A nanobody against a bacterial haloacid dehalogenase

The surface this nanobody covers on its target, a bacterial haloacid dehalogenase, has two neighboring parts. One is a helix bearing tryptophan and leucine side chains, beside a recess lined with aromatic and aliphatic residues. The other is an aspartate-rich stretch where a loop runs into a short helix.

Target sequence: MATALLPDKLDPQRLAFDIDGVVADIMTTFIDLARERYKLHHLRYEDIVDFDLARCLQMDEAVIWEILELLLNRPDELAIALMPHAAPVLTRLAKENPLLFVTARDRAEPIFNWLIKNLPEASPTAIRVIATGDPDLKLDYLQTHKIAYFVEDRLETCFQLAHHGIQPLVFDQPWNRRRHHSFPVIYSWRDLDRILF

Starting nanobody: QVQLQESGGGLVQPGGSLRLSCAASGSSISKYSLGWYRQPPGKQREWVATISISGSINYADSVKGRFAISRDNAKNTVYLQMNDLKPEDTAVYYCNAKFLFLVSWGQGTQVTVSS

Predicted starting complex, target first:
């Protein structure tokens, strides 16, 4: 079955991004912390086949909670990497356009500080983070900012956005491959590079 | 792990009201963003209402002005007050609790709006 094709070009002013799982490689850090601090050496990134970690990872939910709390509150202390090739694309975009990030996190400041630290060649004034507090609350902010395309790894959010006329661009992750959809797929930031420049 | 159980569904005439409850156990709801969803017969589950950790609230357009989400942290319960019910509101209603990459769902309660 064919998925929708990526657009040939898109207007950067009508594009916004999720952060976790799109820009920030938080799940690699999650796995590293689980292995390092809790001795869960059997866990692999490819085992994360559901957005709900408790449904796909063989581990105590209390431990999942503890690690997620660190990723939420102390992202800049945890050496969370950018997704491959994200830095040069975002840096180039920031020279010509404000970058808009819309995240389900409940506070913008910790992840904004992480972004600034990891994009040192982008002006902080070009970076805007909206923290909605829930993935289902992204729609109103995206509509208010006239966003037409949203890069997102959570399929439930993608379906909601598509229903309301915002084209989701699914950022390919193990946790969004099992459910059928027909949205365009971003396999890496190199795909975004091609449609932006 | 938080566990969720919905109640308060039933049969109601158009224009009537129901209050759904979602009782949580195993963890405090104050740590989660909470939502209500519904699955109409033969359709995909759709979002209805959300109340975030910080108290931000929003609703689907189809229920704005008729439904109100609230929570009572002392009772560890989230509510959905549903007023001016229409046949289109007929669905199984689910609550959920979200924390980043953790999602817990209730088992659902049936709401039927018919003459």
């Amino acid at each position: 079955m064919a998925t929708a094709l990526l657009p040939d070009k898109l207007d950067p002013q009508r594009l916004a991004f999720d952060i976790d799982g799109v820009v920030a490689d938080i799940m690699t850090t999650f796995i590293d912390l689980a292995r390092e601090r809790y001795k869960l050496h059997h866990l692999r990134y490819e085992d994360i086949v559901d957005f709900d970690l408790a449904r796909c990872l063989q581990m105590d939910e209390a431990v999942i909670w503890e690690i997620l709390e660190l990723l939420l509150n102390r992202p800049d202390e945890l050496a969370i990497a950018l997704m491959p090739h994200a830095a040069p694309v975002l840096t180039r975009l920031a020279k010509e356009n404000p970058l808009l990030f819309v995240t389900a996190r409940d506070r913008a400041e910790p992840i904004f500080n992480w972004l600034i630290k990891n994009l040192p060649e982008a002006s902080p004034t070009a970076i805007r983070v909206i923290a909605t507090g829930d993935p289902d609350l992204k729609l109103d902010y995206l509509q208010t900012h006239k966003i037409a395309y949203f890069v997102e790894d959570r399929l439930e959010t993608c379906f909601q956005l598509a229903h309301h006329g915002i084209q989701p661009l699914v950022f390919d992750q193990p946790w969004n491959r099992r459910r059928h959809h027909s949205f365009p797929v971003i396999y890496s930031w190199r795909d975004l590079d091609r449609i932006l420049f | 792990q938080v566990q969720l159980q919905e109640s308060g569904g039933g049969l109601v005439q158009p224009g009537g009201s129901l209050r759904l409850s979602c009782a949580a156990s195993g963890s405090s709801i104050s740590k989660y963003s909470l939502g209500w969803y519904r699955q109409p017969p033969g359709k995909q589950r759709e979002w209805v209402a959300t109340i975030s950790i910080s108290g931000s609230i929003n609703y689907a357009d189809s229920v704005k002005g008729r439904f109100a989400i609230s929570r009572d942290n002392a009772k560890n319960t989230v509510y959905l007050q549903m007023n001016d019910l229409k046949p289109e509101d007929t669905a199984v209603y689910y609550c959920n609790a979200k924390f980043l990459f953790l999602v817990s769902w209730g088992q659902g309660t049936q709401v039927t709006v018919s003459s």

Residues are numbered sequentially along each chain, not by an antibody scheme. In the starting design, CDR3 lies against the target's Trp65 helix and reaches into the recess near Phe51. CDR1, CDR2 and nearby framework residues cover the target's stretch from Gly133 to Asp140. The structures and binding effects described here are a prediction model's presumably reasonable estimates, and none has been measured. Each mutant is built on and compared with the best design so far, called the template.

1. F101R+V103S changes two CDR3 residues. Phe101 sits among the target's Ile26, Met27, Phe51, Leu53, Leu68 and Trp175 and forms a backbone-to-backbone hydrogen bond with Leu53. Val103 rests on target Asp52 and bonds to it through its own backbone. Predicted binding is essentially unchanged, so the template stays. Arg101 gives up Ile26 and Leu68, keeps the other contacts and adds a hydrogen bond to the backbone of Phe51, while Ser103 retains only the backbone bond. Binder Lys98 trades its packing on Asp134 for a salt bridge to Asp136. Arginine's long hydrocarbon stem can plausibly replace part of a ring, though the two substitutions could also be offsetting each other.

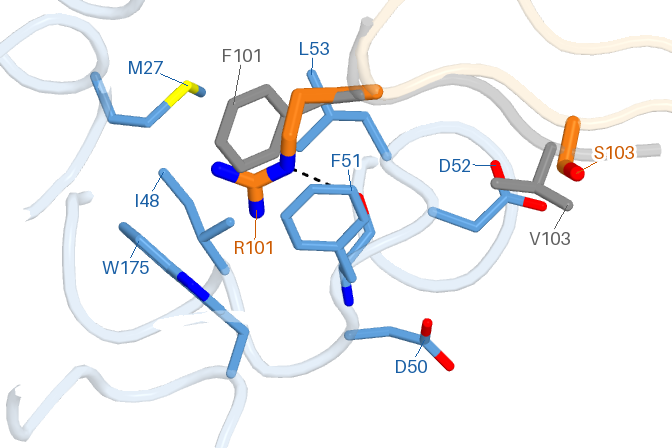
F101R+V103S near target Met27, Phe51, Asp52, Leu53 and Trp175, with old side chains in gray, new ones in orange and target residues in blue. The close-ups each come from a single predicted structure, whose polar contacts are dashed; the discussion ignores those that don't recur across predictions.

2. S33I replaces a CDR1 serine that lies against target Asp134 and hydrogen-bonds to both that residue and the backbone of Gly133. The result is a large predicted loss, and the mutant is discarded. The model cannot place it on the target with confidence, so there are no new contacts to read. Isoleucine cannot make the hydroxyl's hydrogen bonds, and it would probably crowd a carboxylate with a bulky nonpolar group.

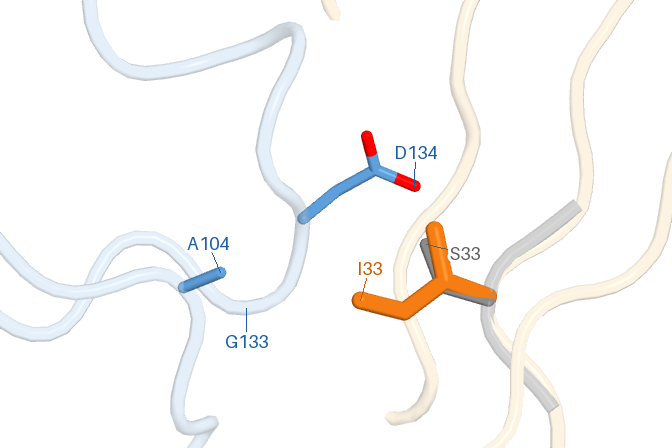
S33I laid onto the template's pose, beside target Ala104, Gly133 and Asp134.

3. K98H+F99Y alters adjacent CDR3 residues that face different parts of the target. Lys98 lies along Asp134 and Pro135 and forms a salt bridge with Asp134, while Phe99 covers Trp65, Leu68, Glu69 and Leu72. The pair is predicted to destabilize the complex severely and is dropped. Again no reliable binding arrangement emerges. Histidine is shorter than lysine and mostly neutral, making loss of the salt bridge a reasonable suspect, but this mutant cannot separate the two substitutions.

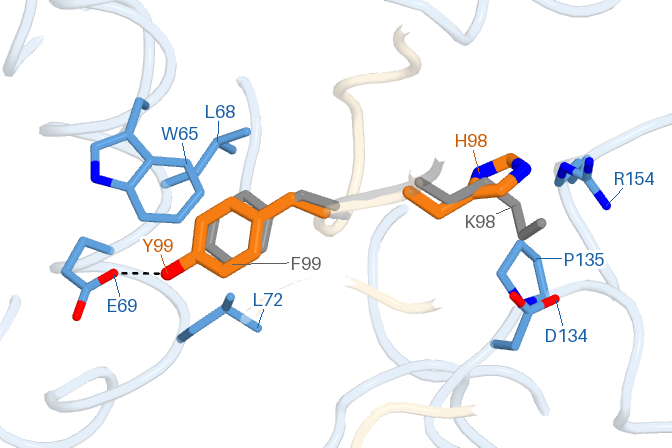
K98H+F99Y with target Trp65, Leu68, Glu69, Leu72, Asp134 and Pro135.

4. S52G removes the side chain of a CDR2 serine that sits against target Gly133. Predicted binding is reduced, and the template is kept. Gly52 has no persistent contact with the target, and binder Ser33 loses its hydrogen bond to the Gly133 backbone. A target glycine leaves the main chain exposed for close packing, so a small side chain opposite it probably fills useful space. It may also steady the binder's loop.

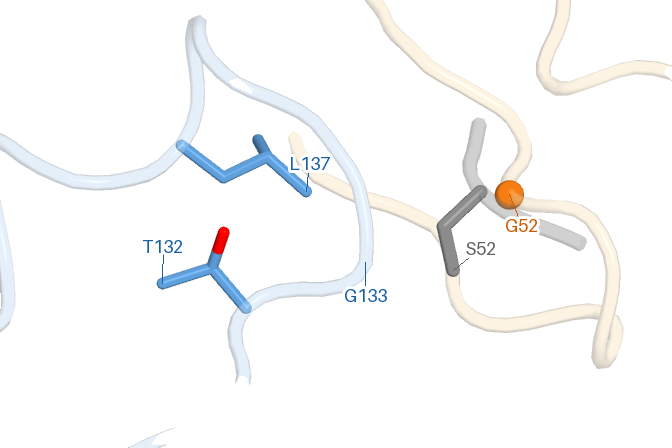
S52G opposite target Thr132, Gly133 and Leu137.

5. N58Y+K98Y puts tyrosines in place of CDR2's Asn58, which hydrogen-bonds to target Asp140, and Lys98, the salt-bridge partner of Asp134. A large loss is predicted, and neither substitution is kept. Tyr58 meets the target's Leu137 and hydrogen-bonds to Tyr141, while Tyr98 lies against Ala104 and Pro135. The salt bridge is gone, as are the contacts of binder Trp47 with Asp136 and Ser52 with Gly133. The rings may prevent close seating on this acidic stretch. Both mutants lacking Lys98 have fared badly, which suggests its charge matters, although each carries a second change.

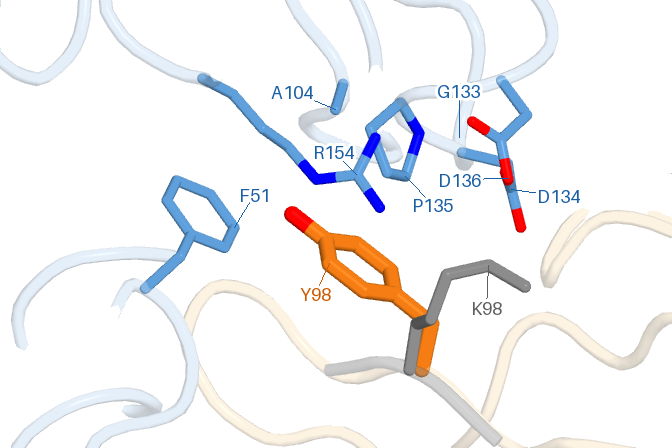
The K98Y substitution among target Ala104, Asp134, Pro135 and Asp136.

6. F101Y adds a hydroxyl to the ring that occupies the target's recess between Met27, Phe51, Leu53 and Trp175. The mutant is predicted to leave the complex about as stable as before and is not adopted. Tyr101 preserves the phenylalanine's contacts, also reaches target Asp20 and forms a hydrogen bond with Asp153. The recess evidently has room for a polar tip. The new bond may only repay the cost of stripping water from the hydroxyl and the carboxylate.

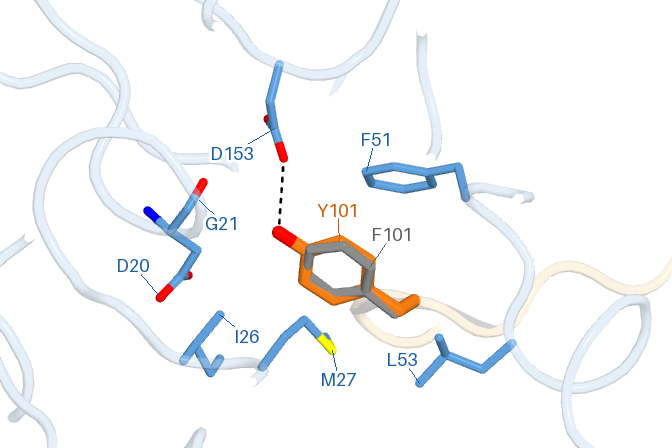
F101Y with target Asp20, Ile26, Met27, Phe51, Leu53 and Asp153.

7. S52T+F101R changes the serine facing target Gly133 and the phenylalanine in the recess by Phe51 and Trp175. Together they are predicted to stabilize the complex, and this mutant becomes the template. Thr52 still rests on Gly133. Arg101 lies against Met27, Phe51, Leu53 and Trp175, keeps the backbone bond with Leu53, and hydrogen-bonds to the backbones of Asp50 and Phe51. Binder Trp47 and Asn58 now both touch target Leu137. Threonine's extra methyl may improve the seating of CDR2, while arginine offers a nonpolar stem to the recess and hydrogen-bond donors to the adjoining loop. Neither is tested alone, and F101R brought no gain alongside V103S, so the credit belongs to the pair.

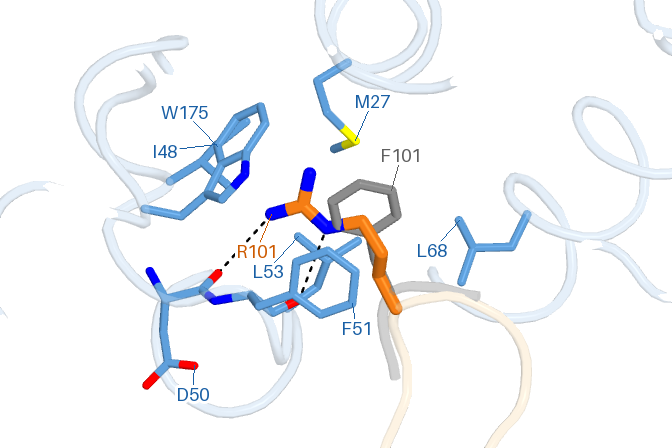
The F101R substitution with target Met27, Asp50, Phe51, Leu53 and Trp175.

8. N58Y+R101I replaces Asn58, which touches target Leu137 and bonds to Asp140, and Arg101, which fills the recess and bonds to the Asp50 and Phe51 backbones. Predicted binding is sharply reduced, leaving the template in place. The model finds no dependable fit. Isoleucine has neither arginine's reach and polar end nor the broad face of an aromatic ring, so it may fill the recess poorly. However, Tyr58 also appeared in the large loss of mutant 5, and either substitution could be responsible.

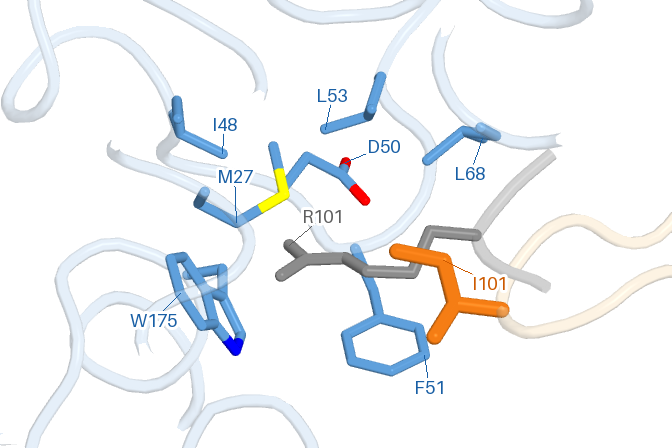
The R101I substitution with target Met27, Asp50, Phe51, Leu53 and Trp175.

9. Y32M+F99Y alters two residues on the target's Trp65 helix. Tyr32 of CDR1 leans on Trp65, and Phe99 spans Trp65, Leu68, Glu69 and Leu72. Neither a gain nor a loss is predicted, and the mutant is set aside. Met32 and Tyr99 touch the same residues as their predecessors, and binder Lys31 gains a salt bridge with Glu69. This face seems to ask for nonpolar coverage more than for a particular side chain. The tolerance of Tyr99 here also points to K98H as the likelier problem in mutant 3, though the backgrounds differ.

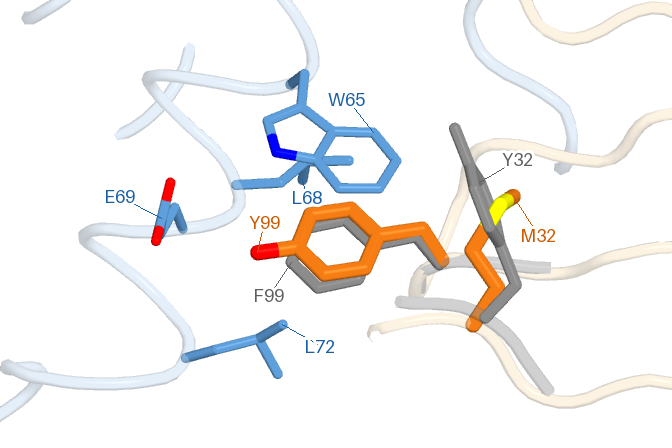
Y32M+F99Y against target Trp65, Leu68, Glu69 and Leu72.

10. Y32W+V103T enlarges the ring that leans on target Trp65 and adds polarity to the valine that packs against and backbone-bonds to Asp52. Predicted binding stays about level, so the template carries on. Trp32 still contacts Trp65, whereas Thr103 only grazes Asp52. Binder Arg101 and Leu102 pick up contact with Leu68, but Trp47 leaves Asp136 and Asn58 loses its bond to Asp140. These shifts may cancel. Tyrosine, methionine and tryptophan all appear workable at position 32.

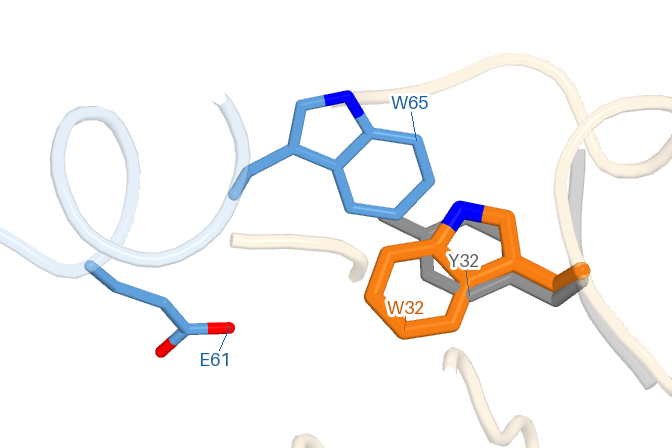
The Y32W substitution beside target Glu61 and Trp65.

11. S56K lengthens a CDR2 serine that makes no lasting contact with the target. The prediction shows no appreciable change in binding, and the serine is retained. Lys56 reaches the backbone of target Ala131 and forms a hydrogen bond. At the edge of an interface such a bond competes with water and restrains a flexible side chain, which probably leaves little net benefit.

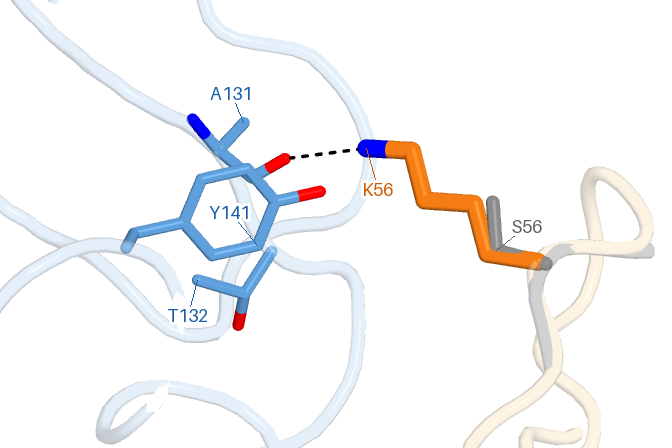
S56K near target Ala131, Thr132 and Tyr141.

12. S33G+N58E removes the serine that packs against and bonds to target Asp134, and puts a negative charge in place of the asparagine beside Leu137 and Asp140. The combination is predicted to destabilize the complex greatly and is rejected. The nanobody binds in a different orientation, with Gly33 only brushing target Trp65 and Glu58 forming a salt bridge with Arg107. That bridge belongs to the displaced arrangement and says little about the original site. Loss of the serine hydroxyl, repulsion between Glu58 and Asp140, or both could explain the move.

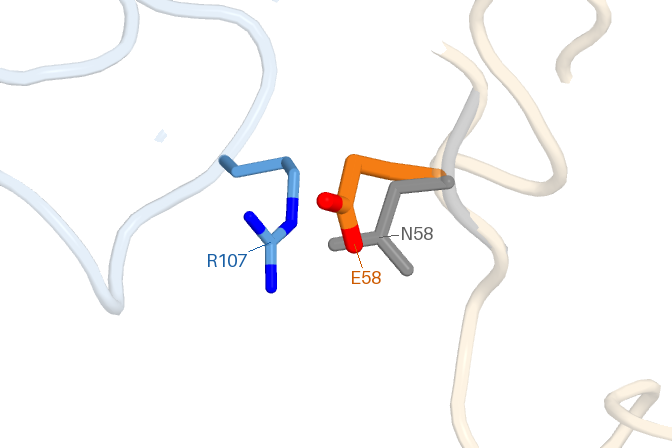
The N58E substitution beside target Arg107, with the old binder laid onto the new pose.

13. N58G removes the asparagine side chain that touches target Leu137 and hydrogen-bonds to Asp140. This gives a predicted gain, and the mutant is the new template. Gly58 makes only marginal contact with Leu137, the Asp140 bond disappears, and binder Leu102 gains contact with Leu68. The contacts do not readily explain the improvement. Less bulk may let the nanobody settle more comfortably, which would fit the poor showing of the mutants carrying tyrosine or glutamate here. Because this substitution is made alone, it does show that the Asp140 bond is dispensable in the model.

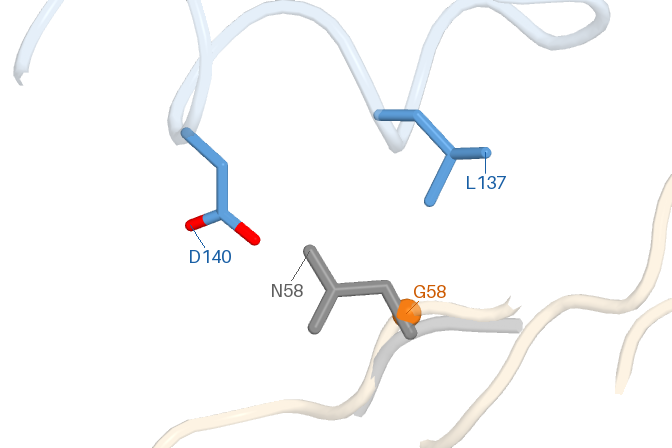
N58G beside target Leu137 and Asp140.

14. S54F places an aromatic ring on a CDR2 position whose serine has no consistent target partner. Predicted binding is much the same, and the substitution is not carried forward. Phe54 lies against the target's Asp106 and Arg107, and binder Ile53 also comes to touch Asp106. The interface grows, but these charged loop residues probably offer a ring little hydrophobic burial.

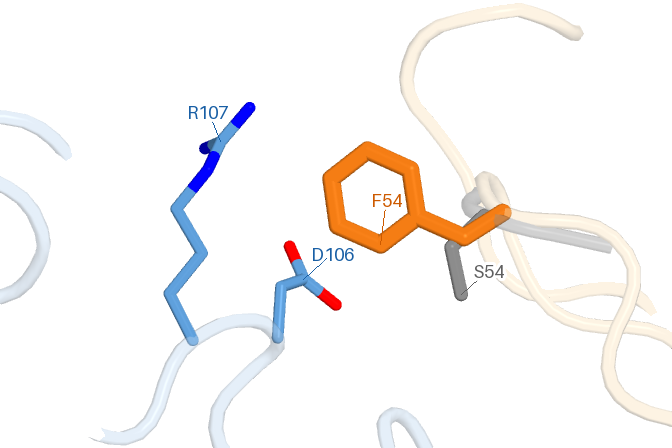
S54F next to target Asp106 and Arg107.

15. L100I moves the branch point of a CDR3 leucine that rests on target Leu68 and Leu72. The modelled complex is neither stabilized nor destabilized to any clear degree, so the template stands. Ile100 touches the same leucines, suggesting that either aliphatic shape covers this patch adequately.

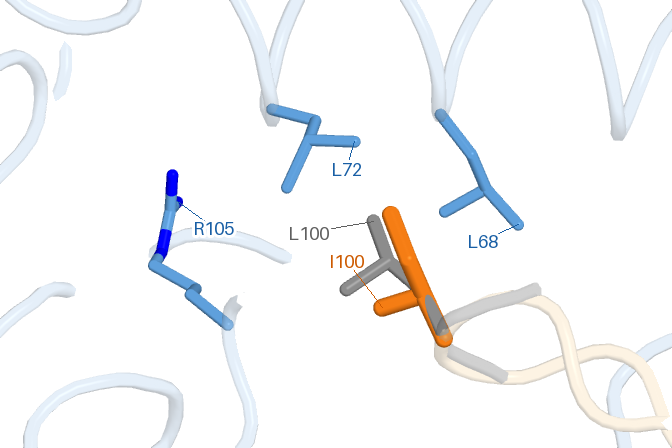
L100I with target Leu68, Leu72 and Arg105.

The best design overall is mutant 13, which carries S52T+N58G+F101R. Its predicted binding is improved over the starting nanobody, and its interface is modelled with confidence.

Final nanobody: QVQLQESGGGLVQPGGSLRLSCAASGSSISKYSLGWYRQPPGKQREWVATITISGSIGYADSVKGRFAISRDNAKNTVYLQMNDLKPEDTAVYYCNAKFLRLVSWGQGTQVTVSS

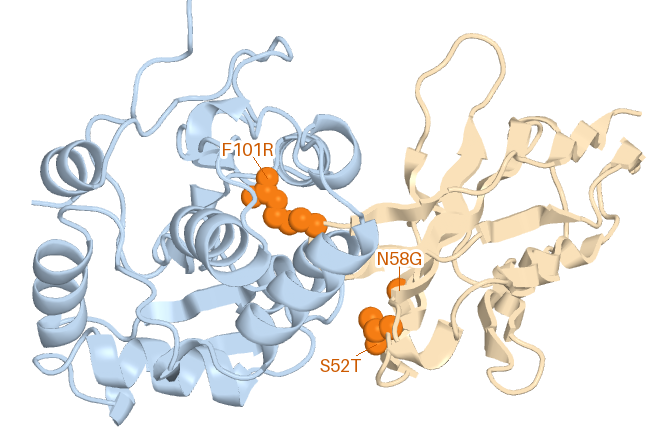
The whole final complex, with the target in pale blue, the binder in pale orange and the side chains changed by S52T+N58G+F101R as orange spheres.

On the target's acidic stretch, the predictions favor small polar side chains and a well-placed positive charge. Binder Ser33 hydrogen-bonds to Asp134, and Lys98 forms salt bridges with Asp134 and Asp136. Every mutant that replaces either shows a large predicted loss, although only S33I is tested alone. Framework Tyr37 and Trp47 and CDR2 Thr50, never varied, complete the cover over Asp134, Asp136 and Leu137. Binder position 52 does best with a small side chain, threonine or serine, against Gly133, whereas position 58 does best with glycine.

On the nonpolar side, the predictions favor a long or aromatic residue at binder position 101, with its backbone bonded to target Leu53. Phenylalanine, tyrosine and arginine all fit, and arginine with Thr52 is the favored pairing. Binder positions 32, 99, 100 and 102 supply hydrophobic coverage of the Trp65 helix, and the first three accept the replacements tried without predicted benefit.

The predictions argue against isoleucine at binder position 33 and glycine at 52. With less certainty, since these come from double mutants, they also disfavor glycine at 33, replacing Lys98, tyrosine or glutamate at 58, and isoleucine at 101. Extra peripheral contacts from positions 54 and 56 bring no predicted gain.